User: What are we starting from, and how does it sit?

The target, a bacterial DUF6970 domain-containing protein: MPDEPDAQPAAVSDEWLTNLVQQLRQEDPANPPAKIYRYKYKEQTVYYLTSRCCDIPGKLFDVNGEVICEPDGSITGEGDGKCADFFKERTNETLIWEDKREQ

The starting nanobody: QVQLQESGGGLVQAGGSLRLSCAASGSIISINAATWYRQAPGKQREWVATMLDTGTTNYASSVEGRFTLSRDNAKNTVYLQMNSLKPEDTAVYYCNLLTVDGLYWGQGTQVTVSS

The two are predicted to dock like this:
């Protein structure tokens, strides 16, 4: 049968946002459930992955998927200090993805 | 439940064009990202292109300038226009949709480009 596929498609993606969601779905559901939002911040589009229990910091990504800062979370709950104004200055909140798997 | 149907694949001569469609059935509130992948026989699956709900598009360097993403929100369909096709574009093409509640995959559509 000359046209049978050699293997099933892999679930992995080279695109950073889809790849991030796939990686999060391979982990146990977090508490609170992970969410990814898009915002405008300092004239740029950014993506925010929420902080989670226990001591997992939030992450702020640029449009290329590079981490800008950790705006909150970790042991102190105050992030890494590199974008302390993020929660005050962010606008245009859009929910991109929410982990809805049951805990 | 969301289901995806890819269509538009087939056999085409080099230099030709095809338009792939990825149609979602069921209730979809929003498509936050649409991504096409392809896999040639004996090769790893590779990313081709992504479109965000903002309209921002990104393409793999191997297809940039030849492939164009678009969408029709009324039909819940995403399109991949493939122009100037080359034999190395031969692969099974897969669609993925990111929504607020998860990722959804199509079953793939074969594209074969002959010289």
């Amino acid at each position: 049968m000359p046209d049978e596929p050699d293997a099933q498609p892999a679930a992995v993606s080279d695109e950073w946002l889809t790849n991030l969601v796939q990686q999060l779905r391979q982990e146990d559901p977090a508490n609170p459930p992970a969410k990814i939002y898009r915002y405008k911040y300092k004239e740029q589009t950014v993506y925010y992955l929420t902080s989670r229990c226990c001591d997992i910091p939030g992450k702020l990504f640029d449009v290329n998927g590079e981490v800008i800062c950790e705006p909150d979370g970790s042991i102190t709950g105050e992030g890494d200090g590199k974008c302390a104004d993020f929660f005050k200055e962010r606008t245009n909140e859009t929910l991109i993805w929410e982990d809805k798997r049951e805990q | 439940q969301v289901q995806l149907q890819e269509s538009g694949g087939g056999l085409v001569q080099a230099g030709g064009s095809l338009r792939l469609s990825c149609a979602a059935s069921g209730s979809i509130i929003s498509i936050n990202a649409a991504t096409w992948y392809r896999q040639a026989p004996g090769k790893q699956r590779e990313w081709v292109a992504t479109m965000l709900d903002t309209g921002t598009t990104n393409y793999a360097s191997s297809v940039e300038g030849r492939f164009t993403l678009s969408r029709d929100n009324a039909k819940n369909t995403v399109y991949l226009q493939m122009n100037s096709l080359k034999p190395e574009d031969t692969a099974v093409y897969y669609c993925n949709l990111l929504t607020v509640d998860g990722l959804y995959w199509g079953q793939g559509t074969q594209v074969t480009v002959s010289s």

Advisor: Every structure and binding change here is a computed prediction, not an observation. Residues are numbered sequentially along each chain, not by an antibody scheme.

The nanobody's CDR3 lays Leu98 against target Leu17, Val21 and Trp97, and Leu103 against target Val21 and Gln22. Its Val100 pairs backbone to backbone with target Glu98, while Asn32 in CDR1 hydrogen-bonds to the backbone of target Ile96. In CDR2, Asp53 forms a salt bridge with target Arg38. Framework Trp47 rests on target Asp14 and Glu15.

User: The first step takes the nanobody's alanine 33 to phenylalanine. Upgrade or downgrade?

Advisor: A predicted downgrade. Ala33 in CDR1 has no steady contact, whereas the ring reaches target Leu17 and Tyr47. The added packing doesn't explain the loss, though the bulk may be awkward here.

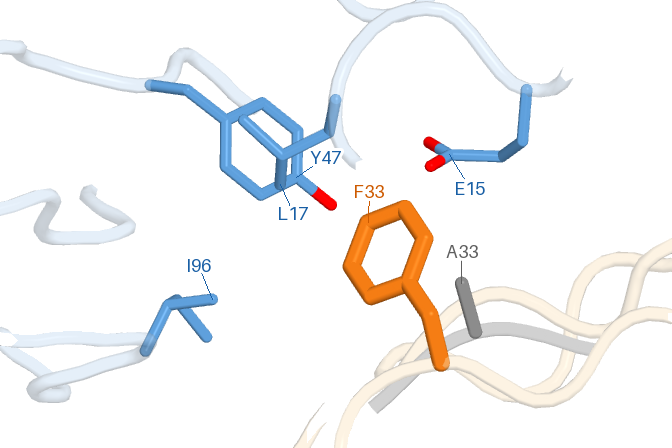
Alanine 33 to phenylalanine near target Leu17 and Tyr47, with the old side chain gray, the new one orange and target residues blue. Each close-up shows one of several predicted models, with close polar atoms joined by dashes; the description keeps to bonds found in a majority of the models.

User: Is asparagine 32 to tyrosine harmful or helpful?

Advisor: Very harmful, by prediction. Tyrosine packs on target Thr94 and Ile96 and bonds to the backbone of Leu95, but gives up the bond to Ile96. The small amide probably fits this strand better.

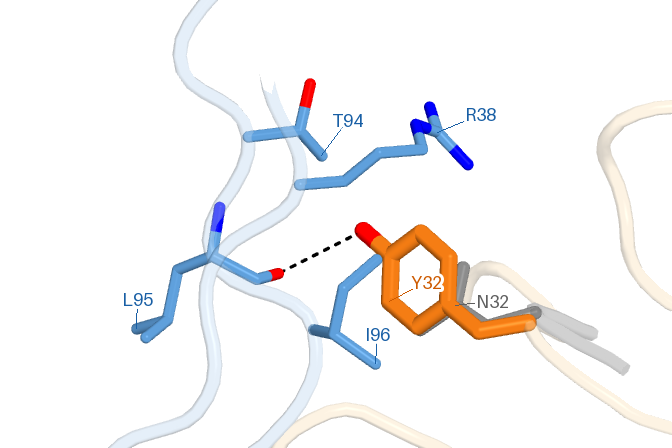
Asparagine 32 to tyrosine beside target Thr94, Leu95 and Ile96.

User: Does threonine 57 to lysine reduce affinity?

Advisor: No, predicted affinity stays about level. Neither side chain at this CDR2 position makes steady contact with the target.

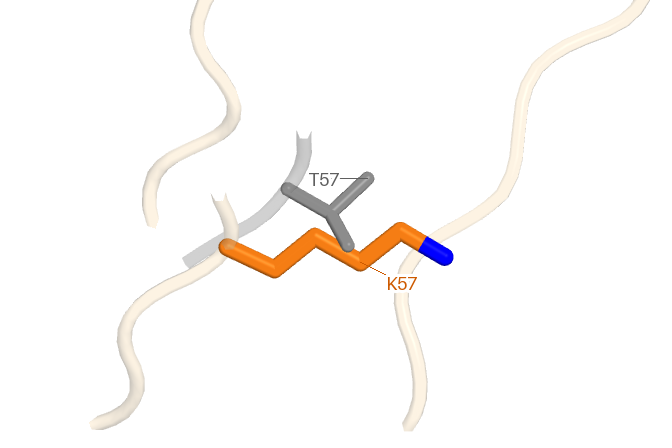
Threonine 57 to lysine, with no target residue close enough to draw.

User: Is asparagine 32 to phenylalanine an upgrade or a downgrade?

Advisor: A modelled downgrade. The ring lies against target Thr94 and Ile96 without a hydrogen bond. Both aromatics lose the bond to Ile96, suggesting that it matters more than extra packing.

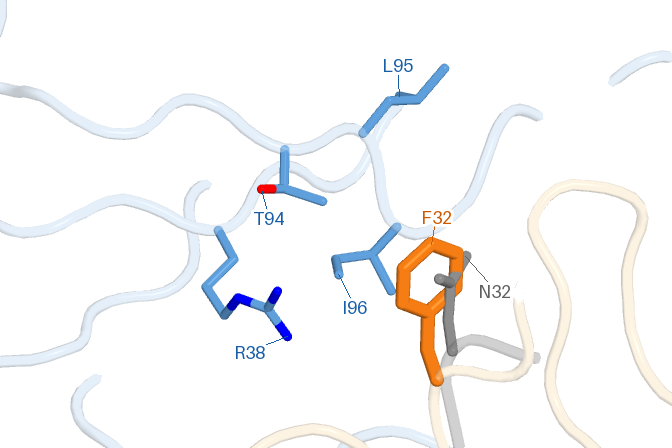
Asparagine 32 to phenylalanine beside target Thr94 and Ile96.

User: In CDR3, does glycine 102 to isoleucine harm or help?

Advisor: It is predicted to do great harm. Glycine only grazes target Arg25 and Trp97, and with isoleucine no reliable pose emerges. A branched, greasy side chain may crowd the loop or sit poorly beside arginine.

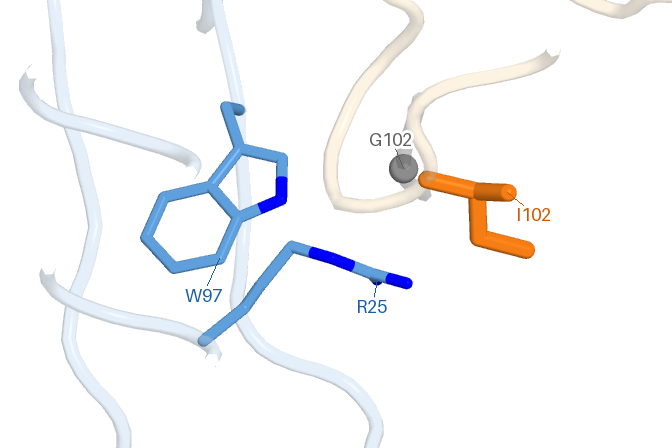
Glycine 102 to isoleucine, laid onto the earlier design's pose, near target Arg25 and Trp97.

User: Does glycine 102 to aspartate weaken binding?

Advisor: No, it strengthens predicted binding. Aspartate turns that glancing touch into packing and a salt bridge with target Arg25, a natural charge match. The nanobody's Thr35 also gains a hydrogen bond to target Thr18. With Asp102, this becomes the running best.

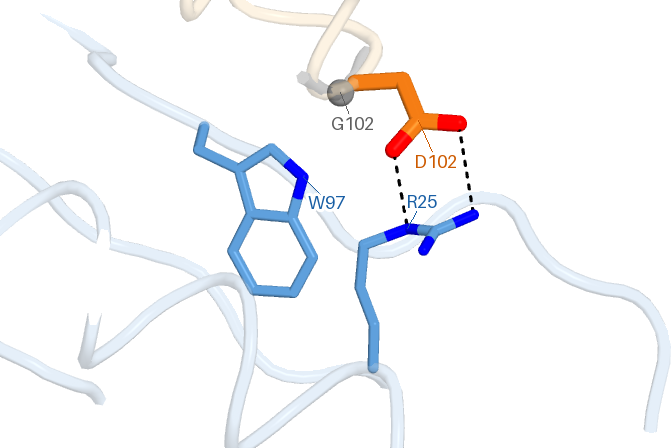
Glycine 102 to aspartate near target Arg25 and Trp97.

User: From there, is aspartate 102 to asparagine a step up or down?

Advisor: Down, in the prediction. The salt bridge with target Arg25 becomes a plain hydrogen bond. The two side chains are nearly the same size, so the charge seems to count.

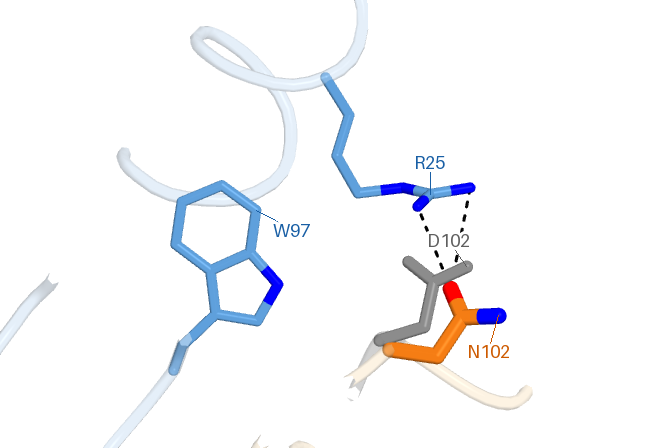
Aspartate 102 to asparagine near target Arg25 and Trp97.

User: Is asparagine 58 to arginine harmful or helpful?

Advisor: Neither; it is computed to be roughly neutral. This CDR2 position trades packing on target Asp14 for hydrogen bonds to target Asn64 and the backbone of Ser13, apparently an even exchange.

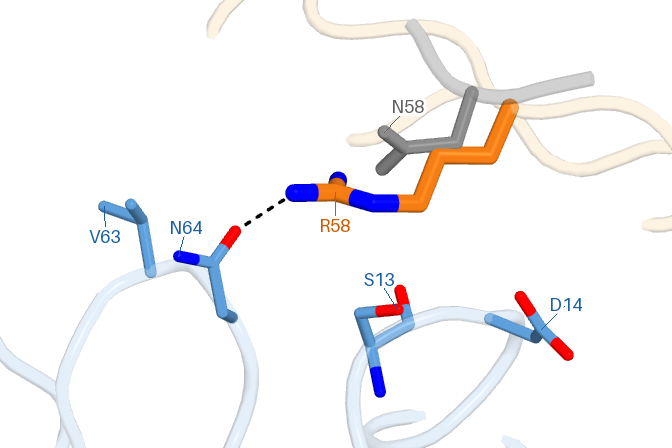
Asparagine 58 to arginine near target Ser13, Asp14 and Asn64.

User: Does threonine 50 to aspartate lower affinity?

Advisor: Yes, predicted affinity falls. Thr50 in CDR2 rests on target Glu15. Aspartate keeps that contact and adds a bond to its backbone, but putting an acid beside target Asp14 and Glu15 probably brings repulsion.

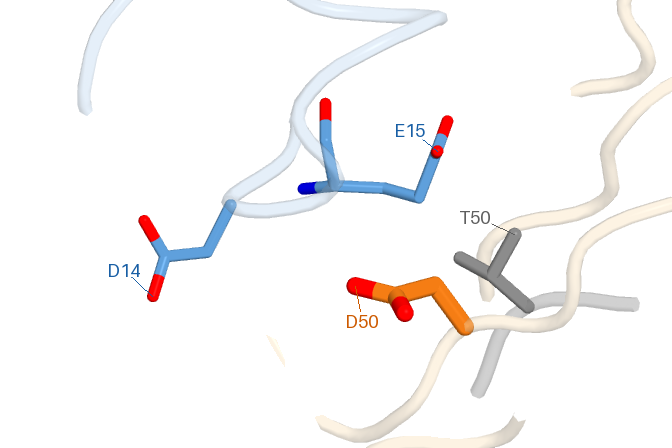
Threonine 50 to aspartate beside target Asp14 and Glu15.

User: Is aspartate 101 to leucine an upgrade or a downgrade?

Advisor: Neither; a predicted sideways move. CDR3 loses a salt bridge with target Lys100, and leucine merely brushes that area. The bridge looks dispensable, although new packing of the nanobody's Val100 on target Ile96 may compensate.

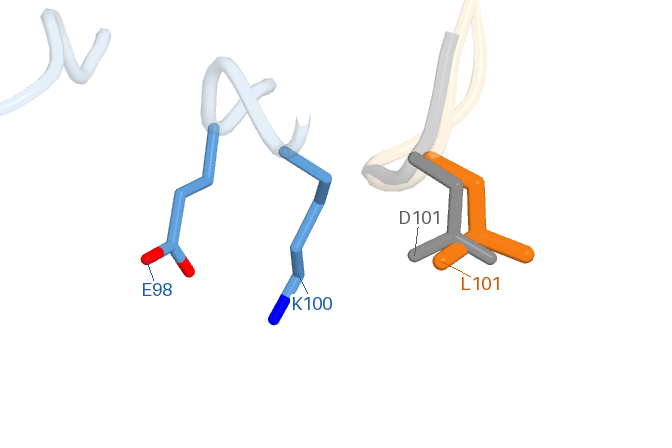
Aspartate 101 to leucine near target Glu98 and Lys100.

User: Does aspartate 102 to tryptophan harm or help the complex?

Advisor: It harms the modelled complex. The ring packs on target Arg25 and Arg101, but that evidently doesn't make up for the lost salt bridge.

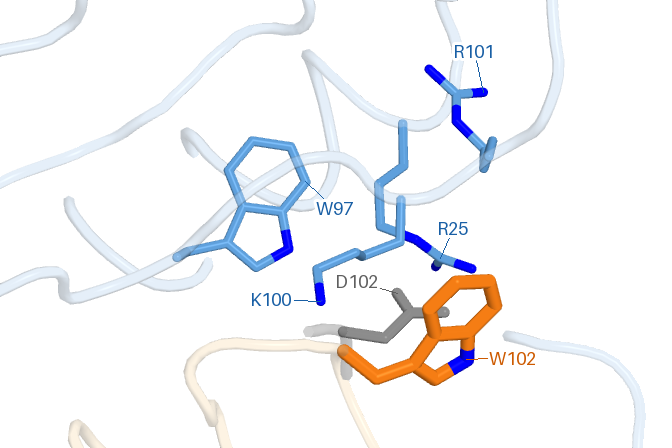
Aspartate 102 to tryptophan near target Arg25, Trp97 and Arg101.

User: Does threonine 54 to glutamate reduce affinity?

Advisor: No, it raises predicted affinity. Thr54 in CDR2 leans on target Arg38, and the longer glutamate also reaches target Thr45. A negative charge near the arginine may help, though no salt bridge appears. The running best now carries Glu54 and Asp102.

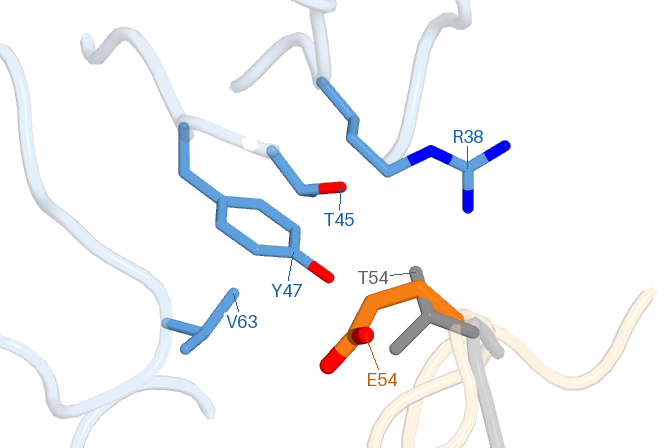
Threonine 54 to glutamate near target Arg38 and Thr45.

User: Is isoleucine 31 to lysine an upgrade or a downgrade?

Advisor: A large predicted downgrade. Neither side chain holds a target contact, yet the pose shifts and the neighboring Asn32 loses its grip on target Ile96. Ile31 may support the shape of CDR1.

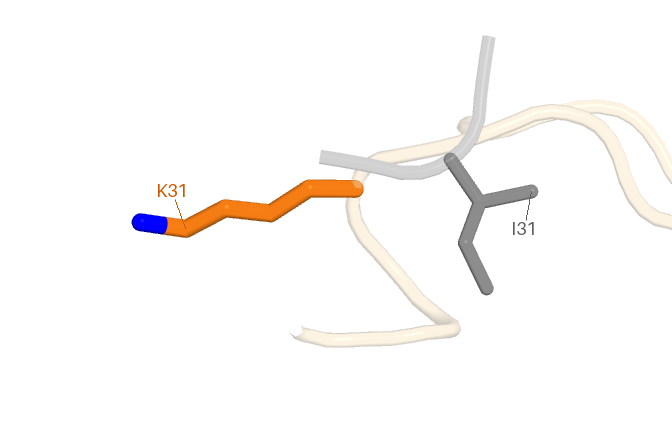
Isoleucine 31 to lysine, with no target residue close enough to draw.

User: Is threonine 50 to asparagine harmful or helpful?

Advisor: Harmful, as modelled. The contact moves from target Glu15 to a hydrogen bond with Asp14, and the pose shifts. The nanobody gains polar contacts but loses Leu52's packing on target Leu17 and Thr35's bond to target Thr18, perhaps a poor trade.

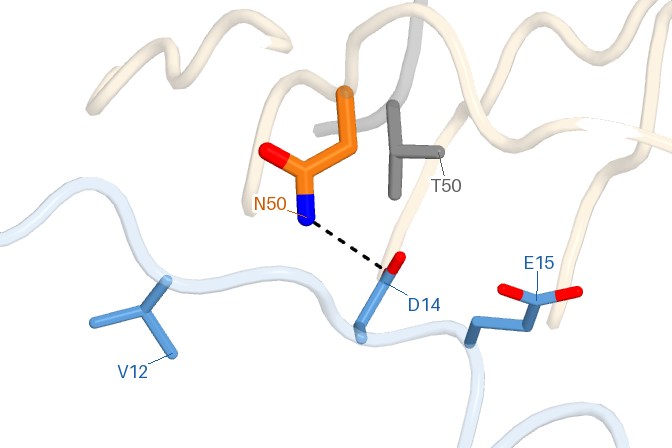
Threonine 50 to asparagine near target Val12, Asp14 and Glu15.

User: On this running best, does alanine 33 to phenylalanine cut affinity?

Advisor: Yes, predicted affinity drops sharply. Alanine just skims target Leu17 and Thr18, while the ring again packs on Leu17 and Tyr47. The pose shifts, pulling the nanobody's Thr35, Trp47 and Thr50 off target Thr18, Asp14 and Glu15, respectively. The ring seems to displace its neighbors.

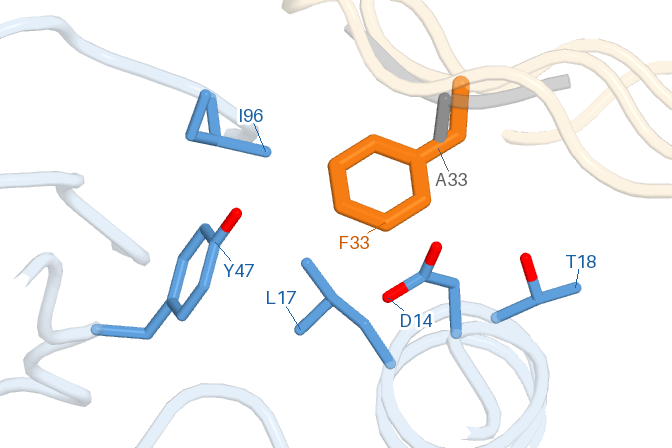
Alanine 33 to phenylalanine near target Leu17, Thr18 and Tyr47.

User: Is aspartate 53 to glutamate a step up or down?

Advisor: Sideways, by prediction. Both acids form the salt bridge with target Arg38. Glutamate swaps a hydrogen bond to target Tyr47 for packing on Arg38 and Ile96, so either length seems to serve.

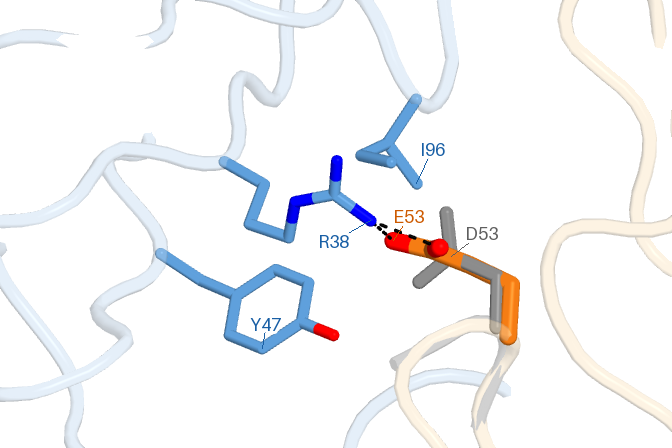
Aspartate 53 to glutamate near target Arg38, Tyr47 and Ile96.

User: Now alanine 33 to phenylalanine, threonine 50 to asparagine and asparagine 96 to threonine come together. Harmful or helpful?

Advisor: Helpful, in the prediction, and all three join the running best. In a shifted pose, Phe33 packs on target Asp14, Leu17 and Tyr47, while Asn50 hydrogen-bonds to Asp14 and the backbone of Val12. Thr35 switches its bond from target Thr18 to Asp14. In CDR3, Asn96 only grazes target Thr18, and Thr96 has no steady contact.

Phe33 and Asn50 each lose alone, so the mutations may suit the new pose only together. Thr96 is never tried alone, and no single mutation can take the credit.

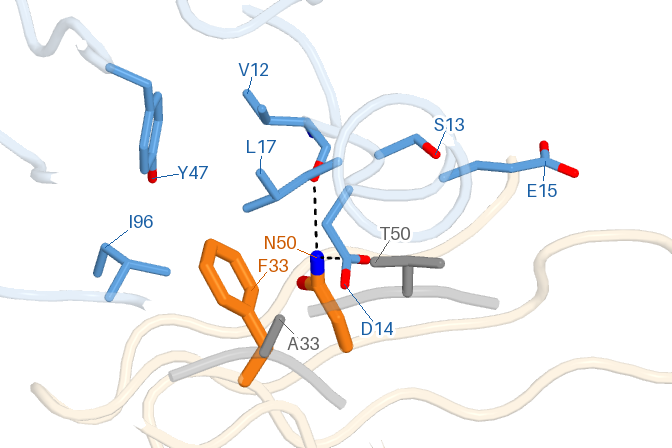
Alanine 33 to phenylalanine and threonine 50 to asparagine near target Val12, Asp14, Leu17 and Tyr47.

User: Do asparagine 50 to aspartate, aspartate 102 to leucine and leucine 103 to tyrosine together reduce affinity?

Advisor: Yes, the prediction is far worse, with no trustworthy pose. Asp50 would put an acid by target Asp14, Leu102 cannot form the salt bridge with Arg25, and Tyr103 may crowd target Thr18, Val21 and Gln22, where leucine fits. Their effects can't be separated.

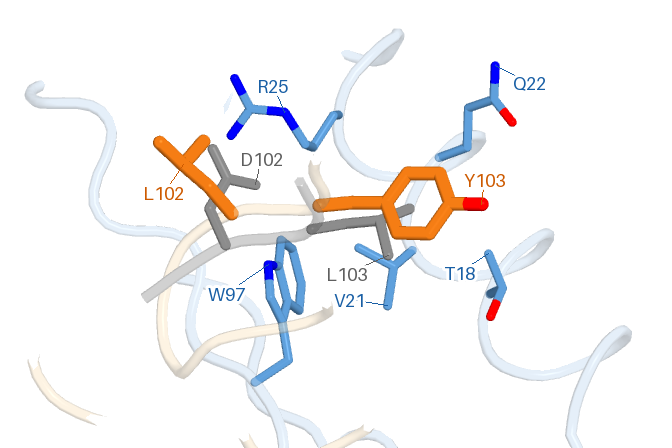
Leucine 103 to tyrosine and aspartate 102 to leucine near target Val21, Gln22 and Arg25.

User: Is aspartate 102 to glutamate an upgrade or a downgrade?

Advisor: A computed downgrade. The packing and salt bridge with target Arg25 both survive, so the contacts don't explain it. The longer, more flexible side chain may cost more to hold in place.

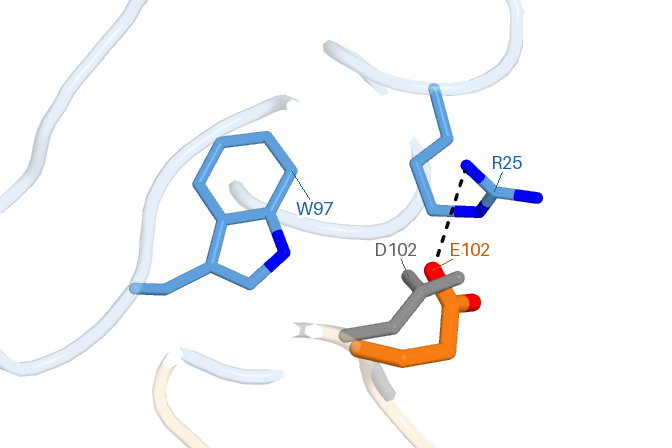
Aspartate 102 to glutamate near target Arg25 and Trp97.

User: Which design is best overall?

Advisor: The one with Phe33, Asn50, Glu54, Thr96 and Asp102. It is predicted to bind far better than the start, with a confidently modelled interface.

Its sequence: QVQLQESGGGLVQAGGSLRLSCAASGSIISINFATWYRQAPGKQREWVANMLDEGTTNYASSVEGRFTLSRDNAKNTVYLQMNSLKPEDTAVYYCTLLTVDDLYWGQGTQVTVSS

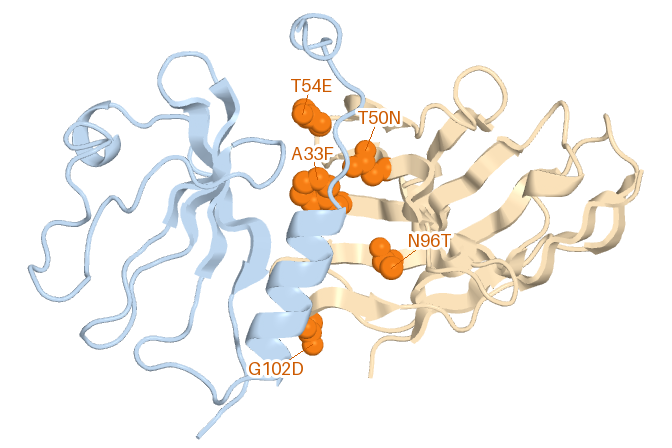
The final complex, with the target pale blue, the nanobody pale orange and side chains that differ from the start as orange spheres.

User: So what does this target want from a binder?

Advisor: The predictions favor keeping the nanobody's Leu98 and Leu103 on the hydrophobic patch around target Val21, with Val100 and a small amide at 32 hydrogen-bonding along the target strand at Leu95 to Glu98. They favor acids near the target's arginines: specifically aspartate at 102 for Arg25, and either acid at 53 plus glutamate at 54 near Arg38. Around target Asp14 and Leu17, they favor Phe33 and neutral, polar Asn50, but only as a set with Thr96.

Positions 57, 58 and 101 tolerate the changes tried. The predictions argue against aromatics at 32, lysine at 31, aspartate at 50 beside the target's acids, and bulky or greasy side chains at 102.